This note follows a 64-residue minibinder designed against KaiB from Candidatus Accumulibacter, a member of a protein family best known from the cyanobacterial circadian clock. The target chain may be a single domain of the full protein.

Target sequence: MSKLQLTLYVAGVNDEIRQQVASLGRTMDTEVGLDNWVLDVVDVLEEPEKALQGDVFATPTLVRLVPLPVLKLLGAISQSEKILSIIASDGTGGEGG

Starting design: SEKLYLVIFPDGGAALFIFDENNKLLDIIKVDEGVSEEQLKEMLKEIEEGQKKFEEAKKKYLGQ

In silico complex, binder last:
């Protein structure tokens, strides 16, 4: 039941980035469910303060904030299904409350 | 103080890239055996270019 919470850091939003973000969103809708994920896109050219706070050193970088532990993926996000198989994977299983 | 990043290659292969505190590459651990040396070299080049763009954006914001 953990919600998948992601931030993507990019340097400029172009058509390739828009396509990759859209593809990732469609894959998340299919595999995780519409209300079970959030993706925040940070353009470091427009929001440098957020980028500096994010502890990233290159773009594009995809950061999974939830579930813990934090996971960072560096480089292009073109392989949406492979990316999701990794970031939605819960290696520890769920902790019952 | 090591930084661990997962890298997904265009063909779907994966590797773990390990960086030091100064963002210098320390090691690469292949997650999938299908990741070739050519793919690693190409990805390192792309990462270096992405780093350069990020650093240029930072300098512009900070007034350097």

Every statement about binding here rests on computed structure predictions, not on measurement.

In the starting model, the binder lays its first strand along the target strand L71–L74 and sets its first helix against the region around F57. On the strand, L6 pairs backbone to backbone with target K72 and L74 and rests its side chain on I86. Its neighbor Y5 covers F57, K72 and L74, while I8 reaches L73, Q79, K82, I83 and I86. F19, on the second strand, meets F57 and L74, and the backbone of P10 hydrogen-bonds to Q79. The loop residue N23 also touches F57, and D32 forms a salt bridge with K82. From the helix, I47 contacts L74, Q51 contacts F57 and A58, and F54 fills a pocket lined by V44, A51, V56, F57 and A58. Farther along, K58 lies on L52, and Y61 sits against P48, E49 and L52 with a hydrogen bond to E49. This design is the first baseline.

Mutant 1: positions 4, 53 and 61

This mutant combines L to A at position 4, K to R at position 53 and Y to D at position 61. It is expected to be a weaker binder than the baseline, which stays in place. In the baseline, Y61 holds P48, E49 and L52; D61 keeps only P48 and loses the hydrogen bond to E49. Aspartate is smaller than tyrosine and shares the negative charge of E49, which probably makes it a poor substitute. R53 gains a side-chain hydrogen bond to the backbone of T59, and position 4 grazes K72 either way. The three effects cannot be separated.

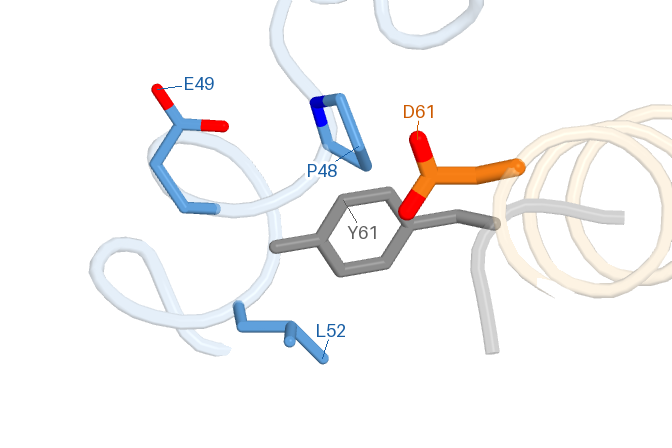
Y to D at position 61 near target P48, E49 and L52, with the old side chain gray, the new one orange and the target residues blue. The close-ups each come from a single predicted structure, whose polar contacts are dashed; the text goes by what most predictions agree on, which may be fewer bonds.

Mutant 2: position 23

The only mutation is N to Q at position 23, in a loop. The result is a predicted loss, and the baseline is kept. Q23 still touches F57, as N23 does, but I8 lets go of I83 and F19 lets go of L74. The longer side chain may disturb its neighbors, though the direct contact gives no sign of why.

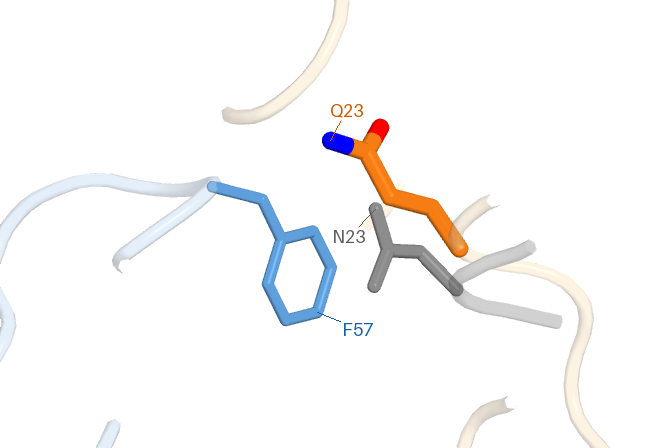
N to Q at position 23, shown beside target F57.

Mutant 3: positions 10, 14 and 50

Here P becomes S at position 10, A becomes Y at position 14 and G becomes Y at position 50. The mutant is predicted to bind less well than the baseline, which carries on unchanged. In the baseline, the backbone of P10 bonds to Q79, A14 lies at the edge of K82, and G50 comes close to A58 and T59. The mutant has no reliable predicted pose, so its contacts cannot be read. Two small residues become bulky tyrosines, and crowding is a plausible cause, but no single mutation can be blamed.

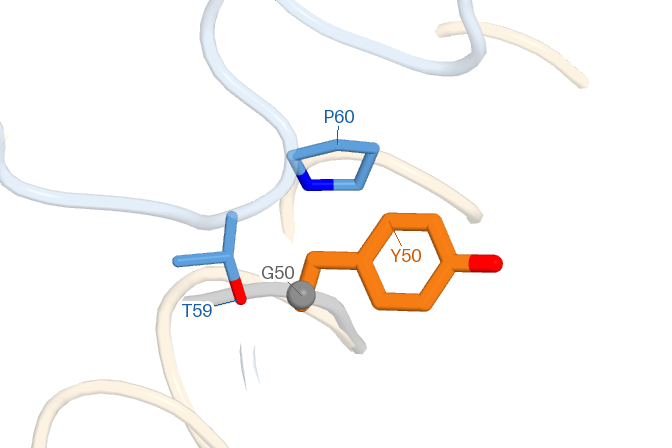
G to Y at position 50 near target T59 and P60, with the mutant laid onto the baseline's pose.

Mutant 4: positions 5, 19 and 23

The mutations are Y to Q at position 5, F to Y at position 19 and N to M at position 23. Together they bring a large predicted loss, and the baseline remains. All three positions touch F57 in the baseline, and Y5 and F19 also cover L74. The prediction does not settle on a pose for the mutant. Replacing an aromatic ring with polar glutamine at position 5 seems ill suited to such a greasy surface, but the mutations were made together and the share of each is unknown.

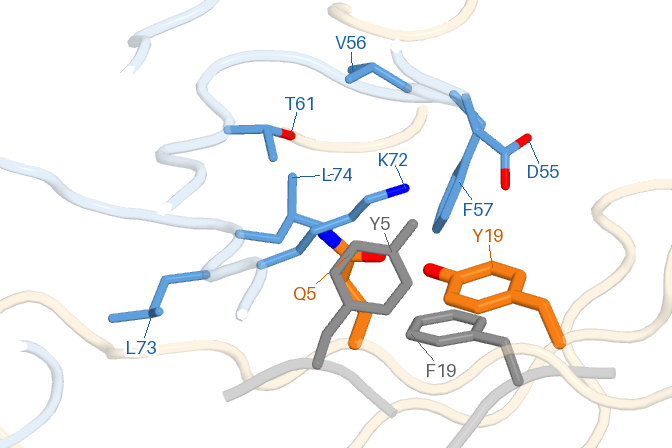
Y to Q at position 5 and F to Y at position 19, with target D55, V56, F57, T61, K72, L73 and L74.

Mutant 5: position 51

A single mutation on the helix turns Q to I at position 51. It yields a predicted gain, and this mutant becomes the new baseline. Q51 touches F57 and A58; I51 touches only F57, so a simple tally of its contacts does not explain the result. Greasy isoleucine probably suits the aromatic ring better than polar glutamine does. The whole pose also shifts: K3 now forms a salt bridge with D55, and L4 meets L71 and pairs through its backbone with K72. In exchange, P10 loses its backbone bond to Q79, I8 leaves Q79 and F19 leaves F57.

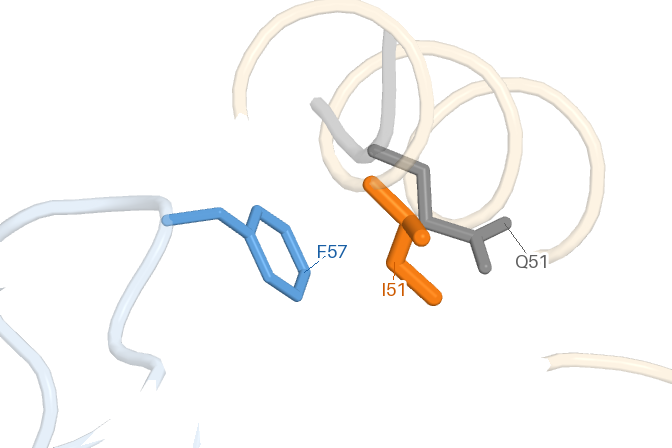
Q to I at position 51 beside target F57, with the old binder laid onto the new pose.

Mutant 6: position 3

K is replaced by Y at position 3, at the start of the first strand. The predicted loss is large, so the baseline stands. K3 is the residue that pairs its positive charge with the negative charge of D55. Tyrosine has no such charge, which likely costs the salt bridge, but the mutant's pose is too uncertain to show what takes its place.

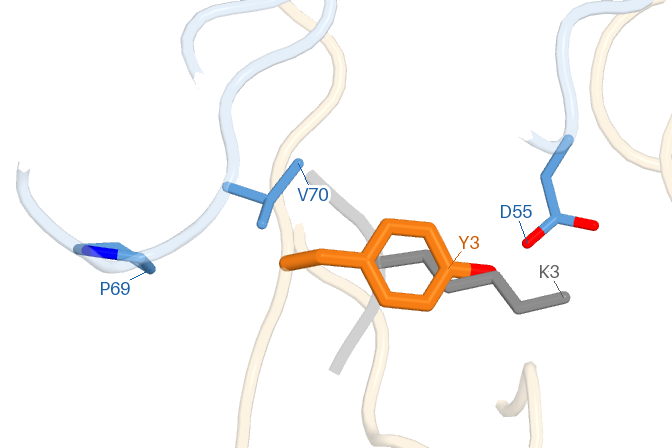
K to Y at position 3, with target D55, P69 and V70.

Mutant 7: positions 5, 6 and 8

Three strand mutations are combined: Y to F at position 5, L to A at position 6 and I to D at position 8. This mutant is expected to be a far weaker binder, and the baseline is retained. F5 keeps every contact of Y5, with F57, K72 and L74. A6 keeps its backbone pairing with K72 and L74 but loses touch with L71 and I86. D8 gives up K82, I83 and the backbone pairing with L74, and turns to Q79 and S80, with a side-chain hydrogen bond to the backbone of S80. The likely problem is lost greasy surface at positions 6 and 8, though the two are not tested apart.

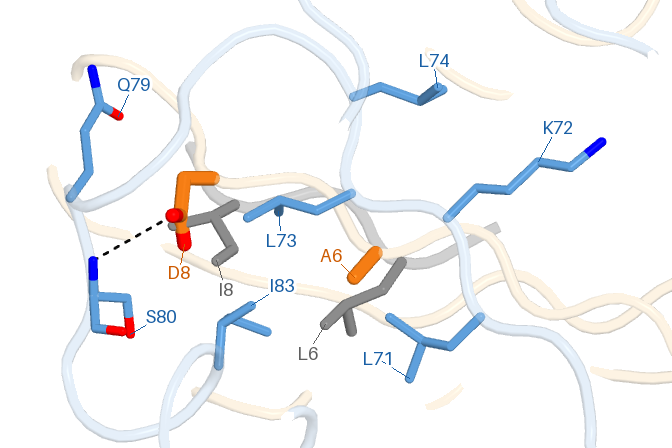
L to A at position 6 and I to D at position 8, with target L71, K72, L73, L74, Q79, S80 and I83.

Mutant 8: position 51

Position 51 changes again, now from I to M. The predicted binding is about the same, and the baseline is left as it is. Both side chains rest on F57. Both are also greasy and of similar size, which fits the absence of a clear difference.

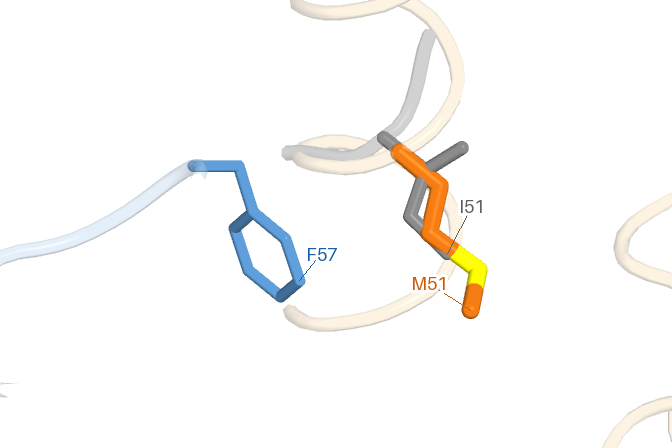
I to M at position 51 beside target F57.

Mutant 9: position 8

I to N at position 8 is the sole mutation. A large loss is predicted, and the baseline does not change. N8 still pairs through its backbone with L74, but its side chain no longer touches K82 or I83. Polar asparagine is probably a poor match for the greasy side of this site. Elsewhere, the salt bridge between K3 and D55 disappears, as does the backbone bond from F9 to Q79.

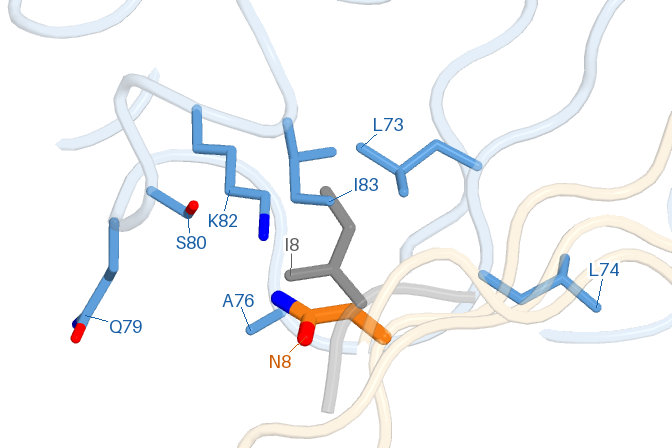
I to N at position 8, with target L73, L74, A76, Q79, S80, K82 and I83.

Mutant 10: positions 13, 31 and 61

This mutant carries G to K at position 13, V to L at position 31 and Y to L at position 61. It is expected to be a stronger binder, and it takes over as the baseline. V31 has no steady contact with the target, whereas L31 reaches I86, perhaps because leucine is longer. K13, like G13, touches nothing steadily. L61 only brushes L52, where Y61 sat firmly against it, and the backbone bond from G12 to K82 is lost. The new contact at position 31 is the visible gain, but the credit belongs to the set.

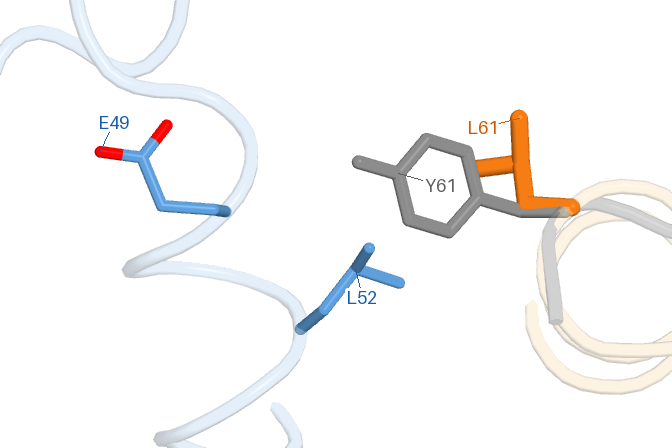
Y to L at position 61, with target E49 and L52.

Mutant 11: position 50

G to S at position 50 is tested alone. The mutant shows a large predicted loss, and the baseline holds. Locally, S50 seems to gain: it rests on A58 and its side chain hydrogen-bonds to the backbone of T59, where G50 merely nears F57. Yet the pose shifts, and L4 loses both L71 and its backbone pairing with K72. Even a small side chain may be too large here, since the new bond does not make up for the shift.

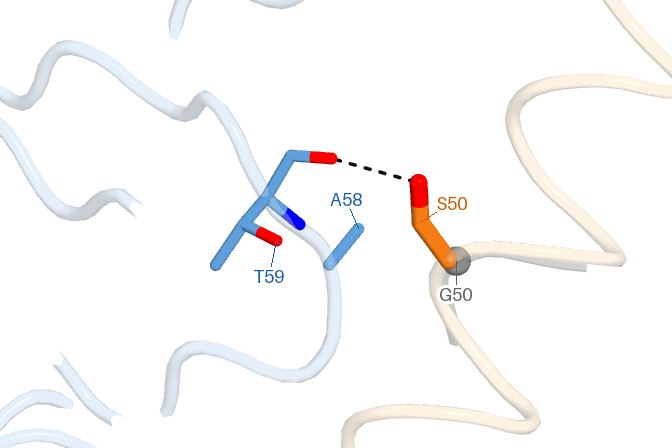
G to S at position 50 near target A58 and T59, with the old binder laid onto the new pose.

Mutant 12: position 8

The mutation is I to E at position 8. Weaker binding is predicted, and the baseline remains the reference. E8 gains a hydrogen bond to S78 and still touches I83, but it leaves L73 and K82. L31 also loses I86, and F9 its backbone bond to Q79. A charged side chain probably pays a price among these greasy neighbors.

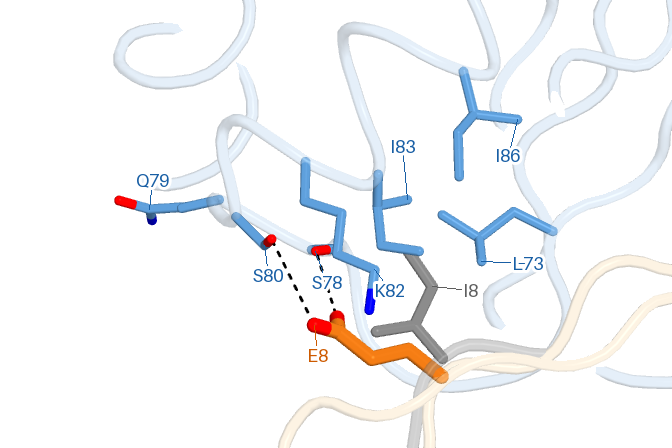
I to E at position 8, with target L73, S78, Q79, S80, K82, I83 and I86.

Mutant 13: positions 6, 7 and 8

Three neighbors change at once: L to Q at position 6, V to M at position 7 and I to G at position 8. The set gives a predicted loss, leaving the baseline in force. The binder adopts a different pose. Q6 lies loosely near V44, L45 and T59 instead of gripping L71, L73 and I86, M7 pairs through its backbone with T59, and G8 has only slight contact there. Removing two greasy side chains may free the strand from its site, but the mutations are not separated.

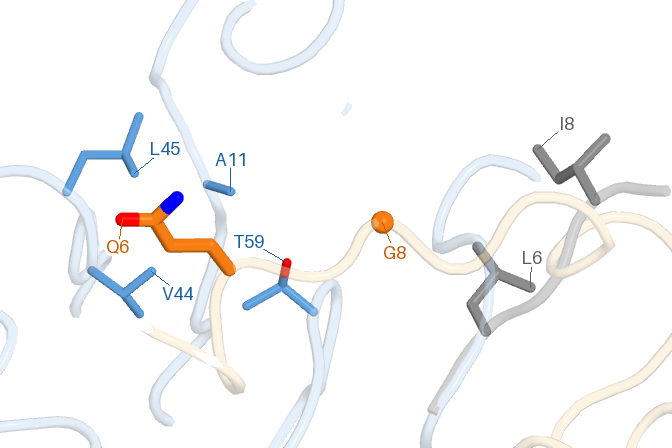
L to Q at position 6 and I to G at position 8, with target A11, V44, L45 and T59 and the old binder laid onto the new pose.

Mutant 14: positions 3, 9 and 54

K to R at position 3, F to N at position 9 and F to Y at position 54 make up this mutant. It is predicted to bind more weakly than the baseline, which is kept. R3 has the right charge but only skims D55, without the salt bridge of K3. N9 keeps the backbone bond to Q79. Y54 adds a hydrogen bond to D55 but loses V56, and elsewhere V7 leaves L74 and K58 leaves L52. The loss may reflect these missing contacts, with no one mutation singled out.

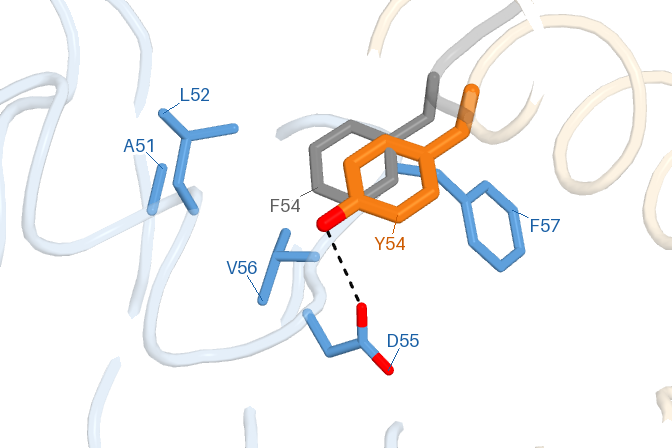
F to Y at position 54, with target A51, L52, D55, V56 and F57.

Mutant 15: positions 4, 6 and 54

The mutations are L to I at position 4, L to Y at position 6 and F to I at position 54. A much weaker binder is expected, so the baseline is not replaced. Y6 keeps all the contacts of L6. I4, however, loses P69, L71 and the backbone pairing with K72, and I54 trades L52 and D55 for A51, A58 and T59 as the pose shifts. Isoleucine lacks the flat ring of phenylalanine, which may matter beside F57, but position 4 changes too.

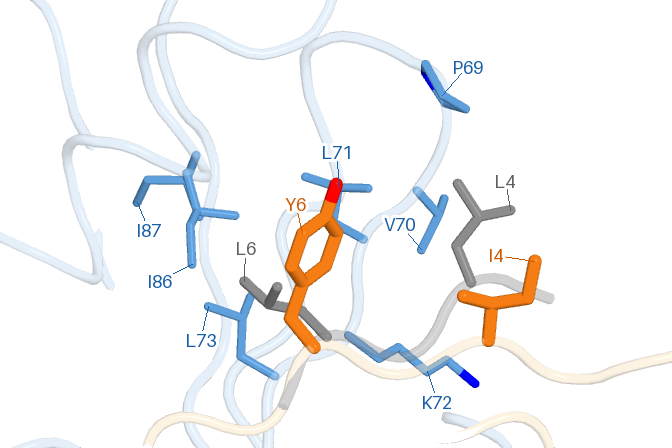
L to Y at position 6 and L to I at position 4, with target P69, V70, L71, K72, L73, I86 and I87.

Mutant 16: positions 14, 55 and 61

This mutant joins A to L at position 14, E to L at position 55 and L to T at position 61. The outcome is a large predicted loss, and the baseline persists. The local contacts look favorable: L14 settles on K82 and I86, T61 touches P48 and L52, and L55 removes a negative charge that sat close to D55. But the pose shifts, and L4 loses L71 and its pairing with K72. That disruption may outweigh the local contacts; its source is not clear.

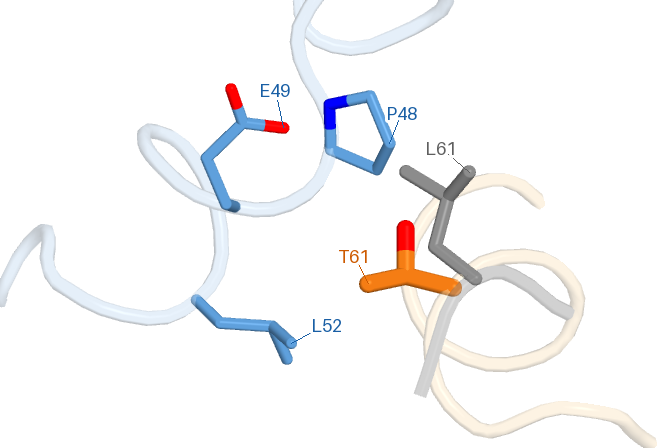
L to T at position 61, with target P48, E49 and L52 and the old binder laid onto the new pose.

Mutant 17: positions 7, 32 and 54

V to I at position 7, D to S at position 32 and F to Y at position 54 are made together. The predicted loss is large, and the baseline is unchanged. In that baseline, V7 touches L74, D32 forms a salt bridge with K82, and F54 covers L52, D55, V56 and F57. No trustworthy pose emerges for the mutant. Uncharged serine cannot keep the salt bridge, a likely part of the loss, but not one that can be isolated.

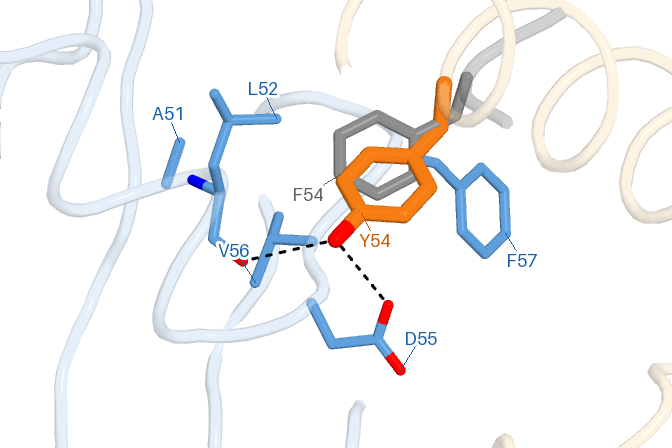
F to Y at position 54, with target A51, L52, D55, V56 and F57.

The best design overall is therefore mutant 10, which carries I51 from mutant 5 along with K13, L31 and L61. It is predicted to bind far better than the starting design.

Final design: SEKLYLVIFPDGKAALFIFDENNKLLDIIKLDEGVSEEQLKEMLKEIEEGIKKFEEAKKKLLGQ

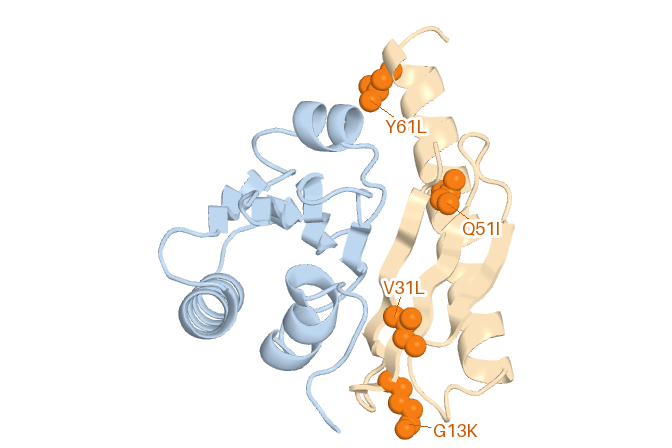
The whole final complex, with the target pale blue, the binder pale orange and the side chains that differ from the start shown as orange spheres.

What this target wants from a binder

The predictions favor a greasy strand laid along target L71–L74, with its backbone pairing intact. Position 8 gives the clearest lesson: isoleucine is preferred, and asparagine and glutamate each weaken the prediction when tested alone. Leucine is the safest choice at positions 4 and 6, although every alternative there came with other mutations. An aromatic residue looks sensible at position 5, where phenylalanine keeps the contacts of tyrosine.

Against F57, position 51 favors a greasy side chain, with isoleucine and methionine about equal and both a better guess than glutamine. Phenylalanine at position 54 is worth keeping, though its replacements were never tested alone. Glycine is favored at position 50, where serine alone is costly despite its added hydrogen bond.

Charge matters at the edges. Lysine at position 3 suits D55, and tyrosine there is costly. Aspartate at position 32 suits K82, with less certainty because its only replacement was part of a set. Leucine at position 31 may help by reaching I86. Position 61 remains unresolved.

Above all, the predictions advise against polar or charged side chains facing the greasy strand and helix surface, and against judging a mutation by one new contact when the rest of the pose moves.